# Mutations in a nanobody modelled against a CoA-binding protein

The target was a CoA-binding protein from Bacteroidota: MEKTTLVLGASPKPDRFAYKAVRSLQRRSIPVIAIGRKDYDLEGIKIRKGKPGDIGPVHTVTLFLNPKNQEEYYDYILSLEPARIIFNPGTWNPAFAEIASKQGIQIVNDCMLIMLNNGKF

The starting nanobody, numbered sequentially along its chain, was: EVQLVESGGGLVQPGGSLRLSCAASGVTSRGYLMGWFRQAPGKGREFVATHIYKNGIERTNYADSVKGRFTISRDNAGNSVYLQMNSLRAEDTAVYYCLFLYRDPSGPYPIRLYWGQGTQVTVSS

The predicted pose of the binder on its target:
């Protein structure tokens, strides 16, 4: 089953972990959708702003937003009905994790880059 | 417009009881997940209890800290959820928020999460 991954909180800056996450997924030919603060489409990185409704099925949502900034995305994320949400370091949100888990969504509190390198993604 | 209104909070002595109510208005369907979270000063929102109704099956879940003392229930005729809180302790002092999750195929997002405004519960001598 394809693990189409939404990177929420994506950045065009190469020194940011969210940027590295997009590149790591691309190198592994895992389909990636990146959403961030502004539209960006340069050098093989495409980031969409807002909450686009045309992104198709999403298996994994990986968060690069702190808990406060996650709040505006709760309805969006839940409505995607992903199989999994990954809370990267600095993004852990126990209240949202509990709500999502009751929806049947797998909750992962871990660094996705380490998971990709270790074969645990 | 969907609104959730909590009631039933107040000041109570340790060992006492309170019953919280939450009514959802403006909804187009029954909620399939309803529940309660709480927030003590300086802390994040903490899970208390959920009631799930899916495919005719009802399930309840409780935080370990409230098991055996709190009971969640819902009004199947309306979109109301209740929390019976017995044997209250000082650590139960918090603002209690109800939440309501339902499918709304007519809105911009087919799954919607709503929080109430909160009701204060204070357990003190």
């Amino acid at each position: 089953m394809e693990k189409t991954t939404l990177v929420l909180g994506a950045s065009p800056k190469p020194d940011r972990f969210a940027y590295k996450a997009v590149r790591s997924l691309q190198r592994r030919s895992i389909p990636v959708i990146a959403i961030g603060r502004k539209d960006y489409d340069l050098e093989g990185i495409k980031i969409r702003k807002g909450k686009p409704g045309d992104i198709g099925p999403v298996h994994t949502v990986t968060l690069f937003l702190n808990p406060k900034n996650q709040e505006e995305y709760y309805d969006y994320i839940l409505s995607l009905e992903p199989a999994r949400i990954i809370f990267n370091p600095g993004t852990w949100n126990p209240a949202f994790a509990e709500i999502a888990s009751k929806q049947g969504i797998q909750i992962v509190n871990d660094c996705m880059l380490i998971m990709l390198n270790n074969g645990k993604f | 417009e969907v609104q959730l209104v909590e009631s039933g909070g107040g000041l109570v002595q340790p060992g006492g009881s309170l019953r919280l109510s939450c009514a959802a208005s403006g909804v187009t369907s029954r909620g399939y997940l309803m529940g309660w979270f709480r927030q003590a000063p300086g802390k994040g929102r903490e899970f208390v209890a959920t009631h799930i109704y899916k495919n005719g099956i009802e399930r309840t879940n409780y935080a370990d800290s409230v098991k055996g003392r709190f009971t969640i229930s819902r009004d199947n005729a309306g979109n109301s959820v209740y929390l019976q809180m017995n044997s209250l302790r000082a650590e139960d002092t918090a603002v209690y928020y109800c939440l309501f999750l339902y499918r709304d195929p007519s809105g911009p997002y087919p799954i919607r999460l709503y929080w109430g405004q909160g009701t204060q519960v204070t357990v003190s001598s």

All structures and effects were computed, by comparing predicted interfaces, and none was measured.

Variant 1. Y109->Q and P110->E, both in CDR3, made predicted affinity fall sharply. In the starting design, which was the first template, Y109 lay against the target's helical D75 and Y76, and P110 against its S79. The variant could not be placed with confidence. Losing the aromatic ring may have hurt, as may bringing a carboxylate near the target's acidic E81.

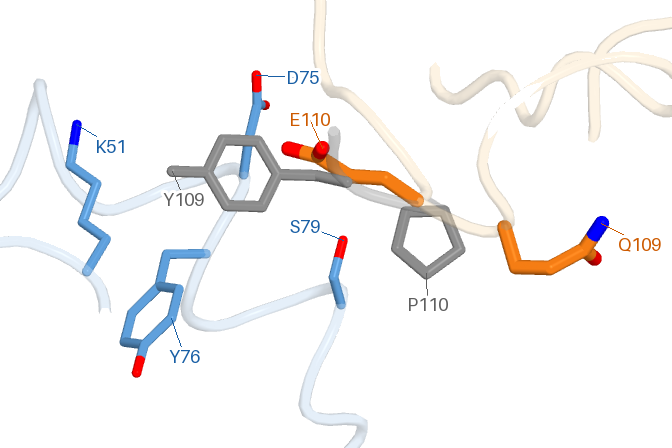
Y109->Q and P110->E are laid onto the template's pose near target K51, D75, Y76 and S79, with old side chains gray, new ones orange and target residues blue. Only one of the repeated predictions is pictured each time, with dashes for its possible hydrogen bonds; the text follows the consensus of the predictions, so the two can differ.

Variant 2. M34->A in CDR1 with Y109->R in CDR3 ranked worse than the template. Binder M34 had made no lasting contact with the target, but it usually points into a nanobody's core, where alanine could leave a cavity. Arginine might have complemented target D75, yet no reliable pose emerged to show such a pairing.

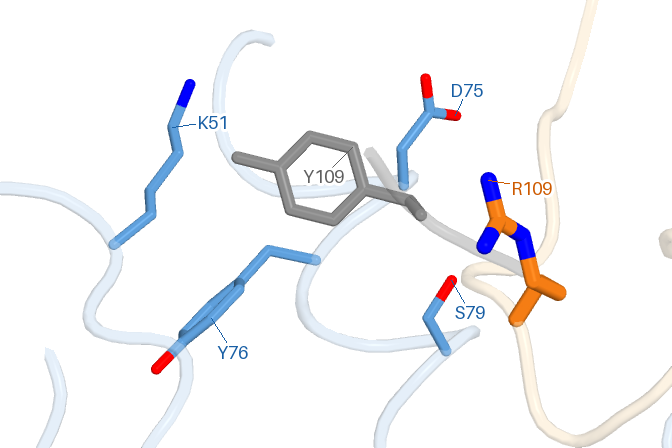
Y109->R is laid onto the template's pose beside target K51, D75, Y76 and S79.

Variant 3. L33->I in CDR1 and T50->P in CDR2 were computed to be strongly unfavorable. Binder L33 had rested on target K102, which T50 only grazed, and the variant's placement was uncertain. Proline lacks a backbone NH and may have disturbed its strand, although the altered branching at position 33 could also have contributed.

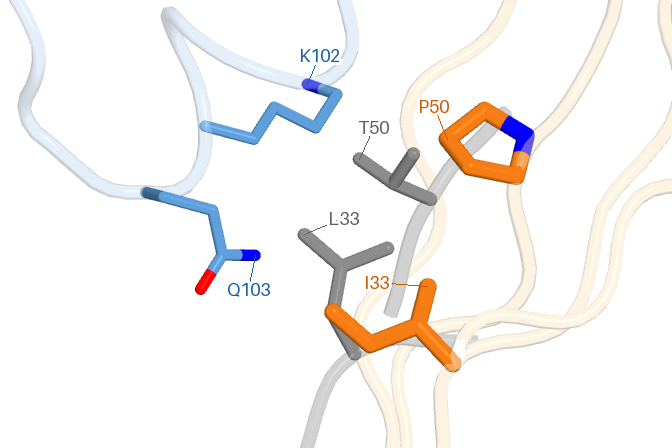
L33->I and T50->P are shown with target K102 and Q103.

Variant 4. With L101->P and I111->L in CDR3, the design came out far behind in the prediction. L101 had touched target Q103, while I111 had lain across target L78, S79 and E81 and formed a backbone hydrogen bond to S79. No dependable pose remained. Both mutations kept nonpolar side chains, which suggested that shape or backbone geometry mattered in this loop.

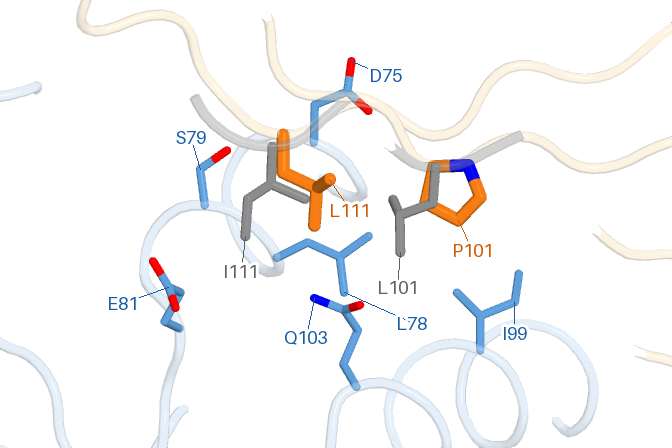
I111->L and L101->P are laid onto the template's pose near target D75, L78, S79, E81, I99 and Q103.

Variant 5. Y32->L in CDR1 and Y109->F in CDR3 raised predicted affinity. Leucine gave up the tyrosine's hydrogen bond and packing with target Q103, leaving only a glancing contact. F109 kept the packing against target D75 and Y76 and also reached K51, in a target loop. A ring without a hydroxyl may have sat better against the lysine's hydrocarbon stem, but the two mutations' contributions were not separated. This variant became the template.

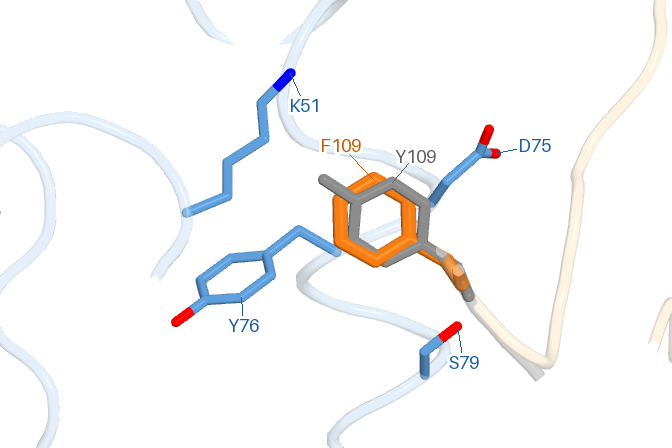
Y109->F is shown among target K51, D75, Y76 and S79.

Variant 6. Predicted affinity decreased steeply after L32->Q in CDR1 and L113->A in CDR3, and the model no longer settled on a pose. Binder L32 had been marginal at target Q103, whereas L113 had packed against target Y74 and I99 and hydrogen-bonded through its backbone to D75. Alanine was probably too short to cover that hydrophobic patch, though it was not tested alone.

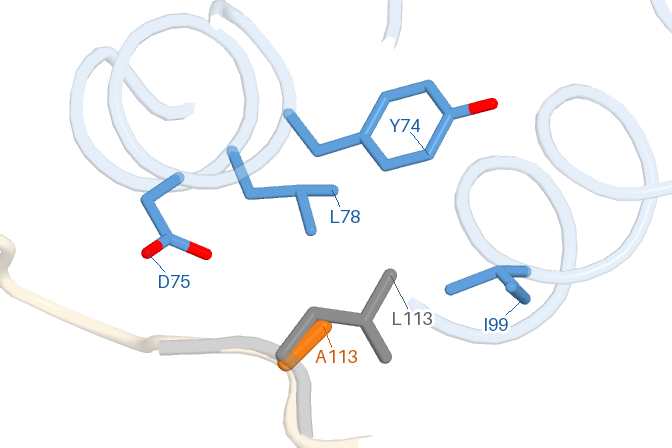
L113->A is laid onto the template's pose beside target Y74, D75, L78 and I99.

Variant 7. The CDR3 pair L101->F and P110->R ranked much worse. The template's contacts, L101 with target Q103 and P110 with target S79, gave way to an uncertain placement. A rigid phenyl ring may have crowded the space that leucine occupied, or removing proline may have loosened the loop; this variant alone could not distinguish the two.

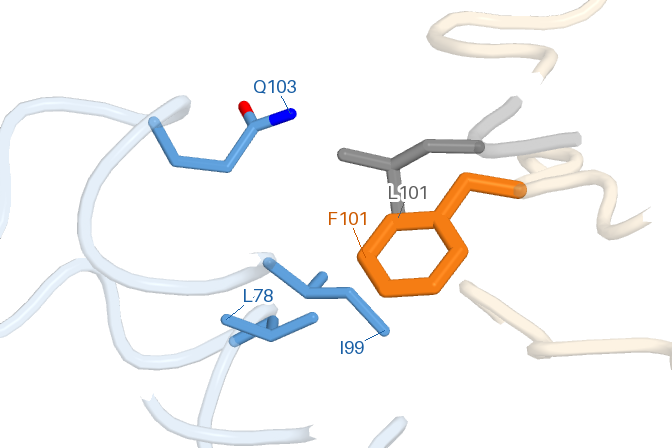
L101->F is shown with target L78, I99 and Q103.

Variant 8. L99->V and I111->H, both in CDR3, were computed to be highly unfavorable and yielded no trustworthy pose. Binder L99 had packed against target I99, and binder I111 against target L78, S79 and E81. Valine's shorter reach and histidine's polarity could each have weakened the nonpolar contact.

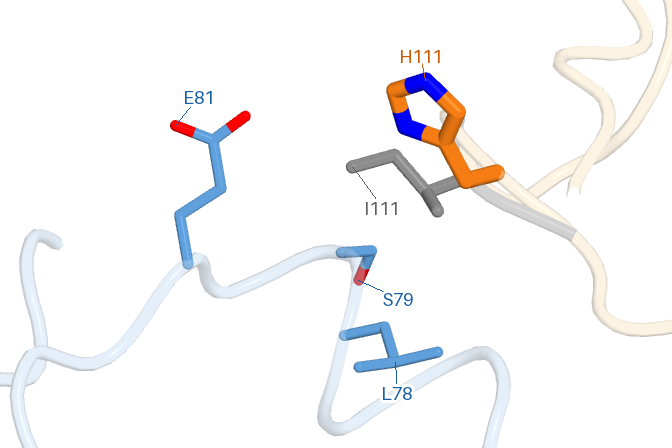
I111->H is shown with target L78, S79 and E81.

Variant 9. Introducing L99->K and F109->E into CDR3 lowered predicted affinity greatly. Binder L99 had met target I99, and F109 had spanned target K51, D75 and Y76; the variant's position was unresolved. Charges are costly to bury, and these could have put lysine against an isoleucine and glutamate beside an aspartate.

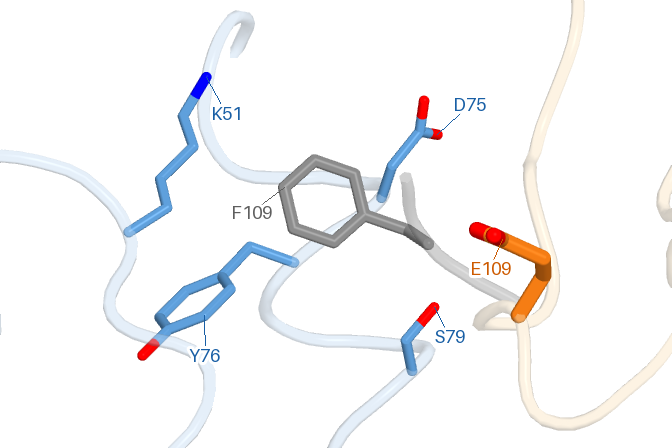
F109->E is laid onto the template's pose beside target K51, D75, Y76 and S79.

Variant 10. For P108->R and P110->R in CDR3, predicted affinity increased. P108 had made no persistent contact, but R108 hydrogen-bonded to the backbone of target K51. Where P110 had simply rested on target S79, R110 hydrogen-bonded to it through its own backbone, bonded to the serine's backbone, and formed a salt bridge with target E81. Binder F109 also gained packing against S79. Unlike proline, arginine offers hydrogen-bond donors and a positive charge, which plausibly suited this acidic region. P110->R had also been in variant 7, so that loss more likely reflected L101->F or the combination. Both arginines entered the template.

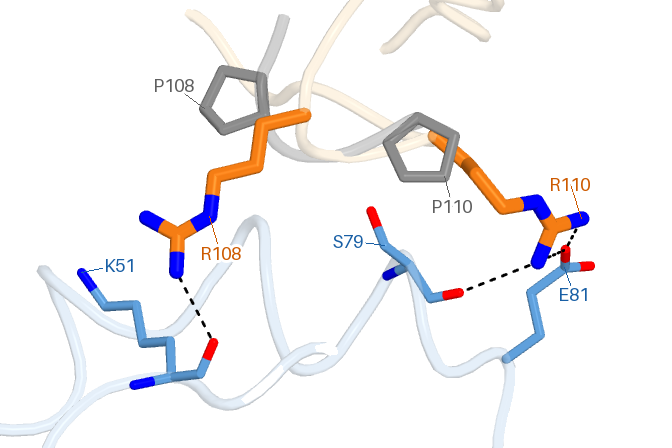
P110->R and P108->R are shown with target K51, S79 and E81.

Variant 11. I52->G and N55->G in CDR2 came out ahead in the prediction. Binder I52 lost its packing against target K102, and position 55 had no stable contact before or after. Elsewhere, binder R110 gained packing against target S79, and L113 against target L78. A less bulky CDR2 may have let CDR3 seat more closely, but the contacts at the mutated positions did not explain the gain. The glycines were carried forward in the template.

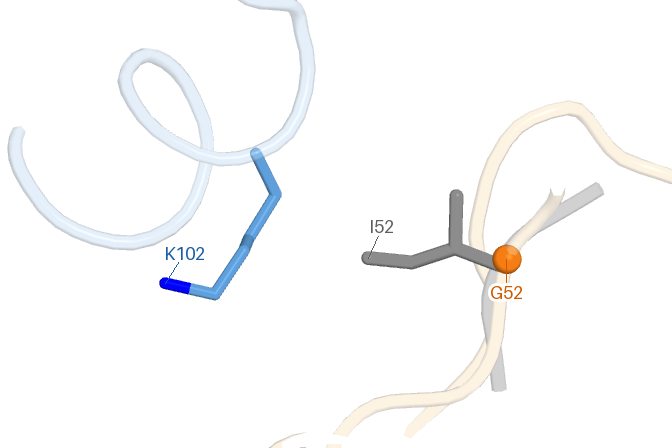
I52->G is shown with target K102.

Variant 12. L101->Y and F109->M in CDR3 ranked far worse, with no convincing pose. By this stage, L101 lay against target I99 and Q103, and F109 against target K51, D75, Y76 and S79. Tyrosine, like phenylalanine earlier, may have been too large at position 101, while flexible methionine lacked the flat face of the ring at 109.

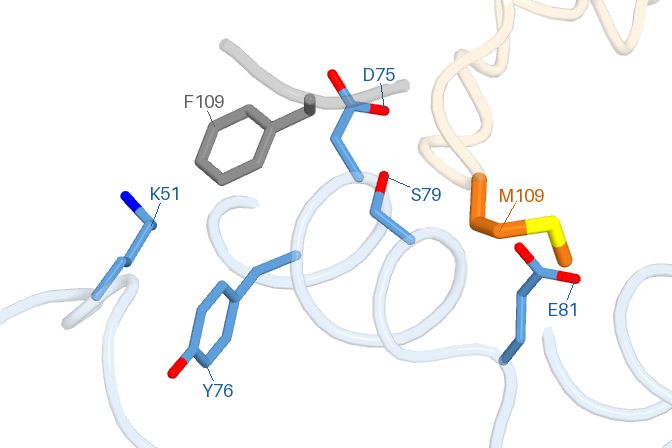
F109->M is laid onto the template's pose near target K51, D75, Y76, S79 and E81.

Variant 13. Predicted affinity fell a long way with L33->M in CDR1 and L99->F in CDR3. These leucines had contacted target K102 and I99, respectively, and without them the model could not position the nanobody reliably. Both replacements were hydrophobic, so a poor steric fit seemed likelier than a mismatch in polarity.

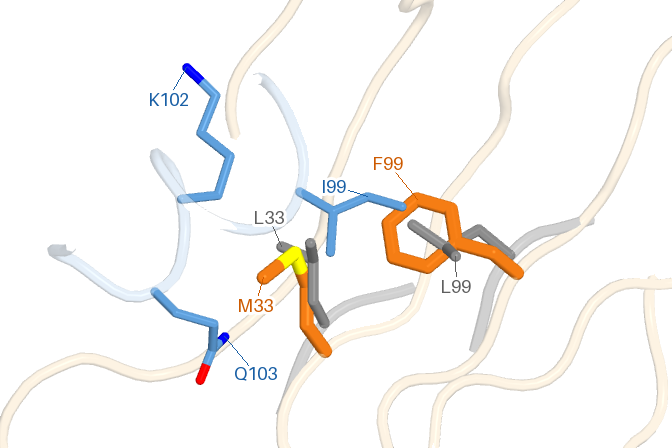
L33->M and L99->F are shown with target I99, K102 and Q103.

Variant 14. L32->R in CDR1 and T50->F in CDR2 were computed to be unfavorable. R32 formed a hydrogen bond to target Q103, which leucine had only brushed. F50 packed against target E98, I99 and K102, where threonine had just skimmed K102. However, binder R110 lost its packing against target S79. The additions may have shifted the nanobody at the expense of CDR3's fit.

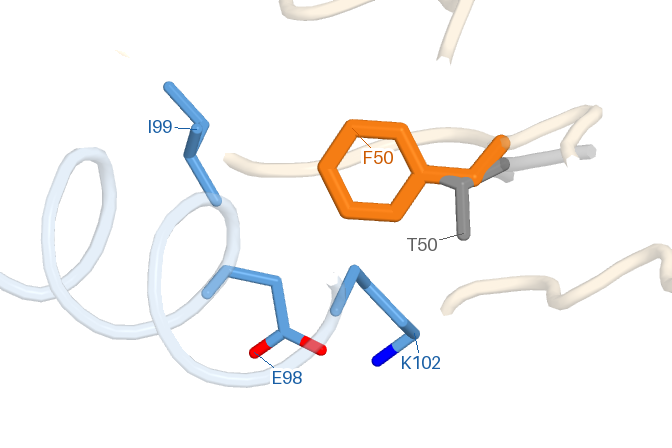
T50->F is shown with target E98, I99 and K102.

Variant 15. L32->Y in CDR1 and Y102->E in CDR3 put the design far behind in the prediction and left its pose in doubt. Binder L32 had scarcely met target Q103, and binder Y102 had no regular contact with the target, so lost contacts did not account for the result. Y102 may have supported the loop's conformation, or the restored Y32 may have suited this template poorly.

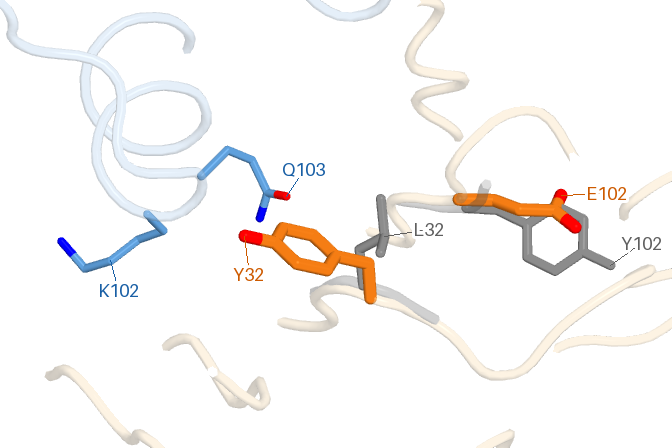
L32->Y and Y102->E are laid onto the template's pose near target K102 and Q103.

Variant 16. Combining L32->Y and L33->M in CDR1 caused a large decrease in predicted affinity. The template's light touch of L32 on target Q103 and packing of L33 on target K102 were replaced by an unreliable pose. Each mutation had already appeared in another strongly unfavorable pair, so either could have been responsible.

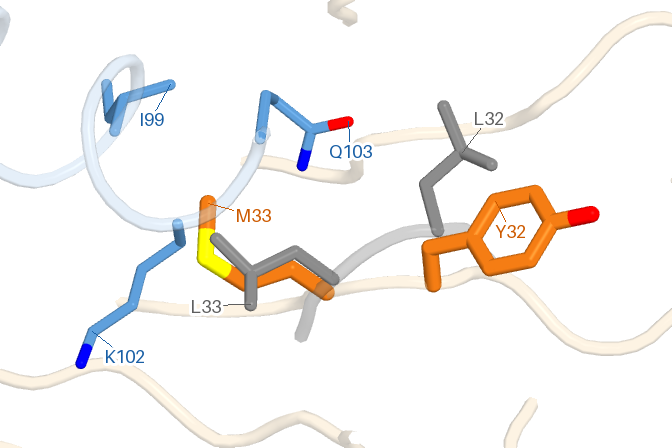
L33->M and L32->Y are shown with target I99, K102 and Q103.

Variant 17. L32->M in CDR1 with R112->M in CDR3 ranked worse. M32 remained as peripheral to target Q103 as leucine had been. M112 still packed against target D75 but could not retain the arginine's salt bridge. Binder R108 lost its hydrogen bond to the backbone of target K51 and lay near that lysine's like charge, while F109 lost packing against target S79, and L113 against target L78. The salt bridge may therefore have helped hold the whole loop in place.

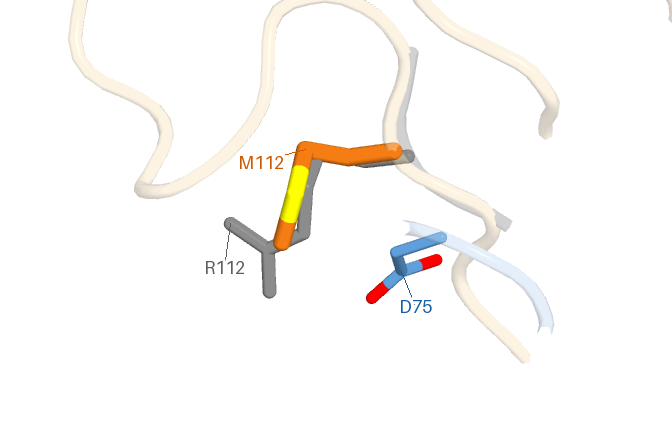
R112->M is shown with target D75.

The best design was variant 11, which carried Y32->L, I52->G, N55->G, P108->R, Y109->F and P110->R. It ranked far better than the starting design, and its interface was predicted with confidence.

Its sequence was: EVQLVESGGGLVQPGGSLRLSCAASGVTSRGLLMGWFRQAPGKGREFVATHGYKGGIERTNYADSVKGRFTISRDNAGNSVYLQMNSLRAEDTAVYYCLFLYRDPSGRFRIRLYWGQGTQVTVSS

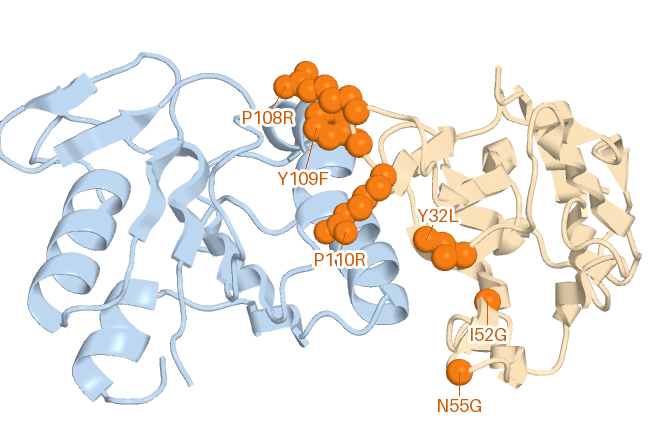
The whole final complex is shown with the target pale blue, the binder pale orange and the side chains that differ from the start as orange spheres.

The predictions favored a closely fitted nonpolar center. Binder L99, L101, L113 and W115 gathered on target I99, with L113 extending to Y74 and L78, and I111 also covering L78. Framework F37 and F47 lay against the target helix bearing A95, E98 and I99, while binder L33 and N61 met its K102. These framework contacts and W115 were never varied.

Around that center, the predictions favored positive and hydrogen-bonding groups: binder R112 for target D75, R103 and R110 for target E81, and R108 for the backbone of target K51. The binder's backbone added hydrogen bonds to target S79 and D75. Position 109 fared best with an aromatic ring, phenylalanine, across target K51, D75, Y76 and S79. Glycines were favored as a pair at binder 52 and 55, and a hydrogen bond from position 32 to target Q103 was dispensable.

The predictions argued against reshaping the binder's aliphatic side chains at 33, 99, 101, 111 and 113, removing the ring at 109 or the charge at 112, and placing proline or a bulky ring at 50. Because mutations were always made in pairs, these preferences remained inferences about individual positions.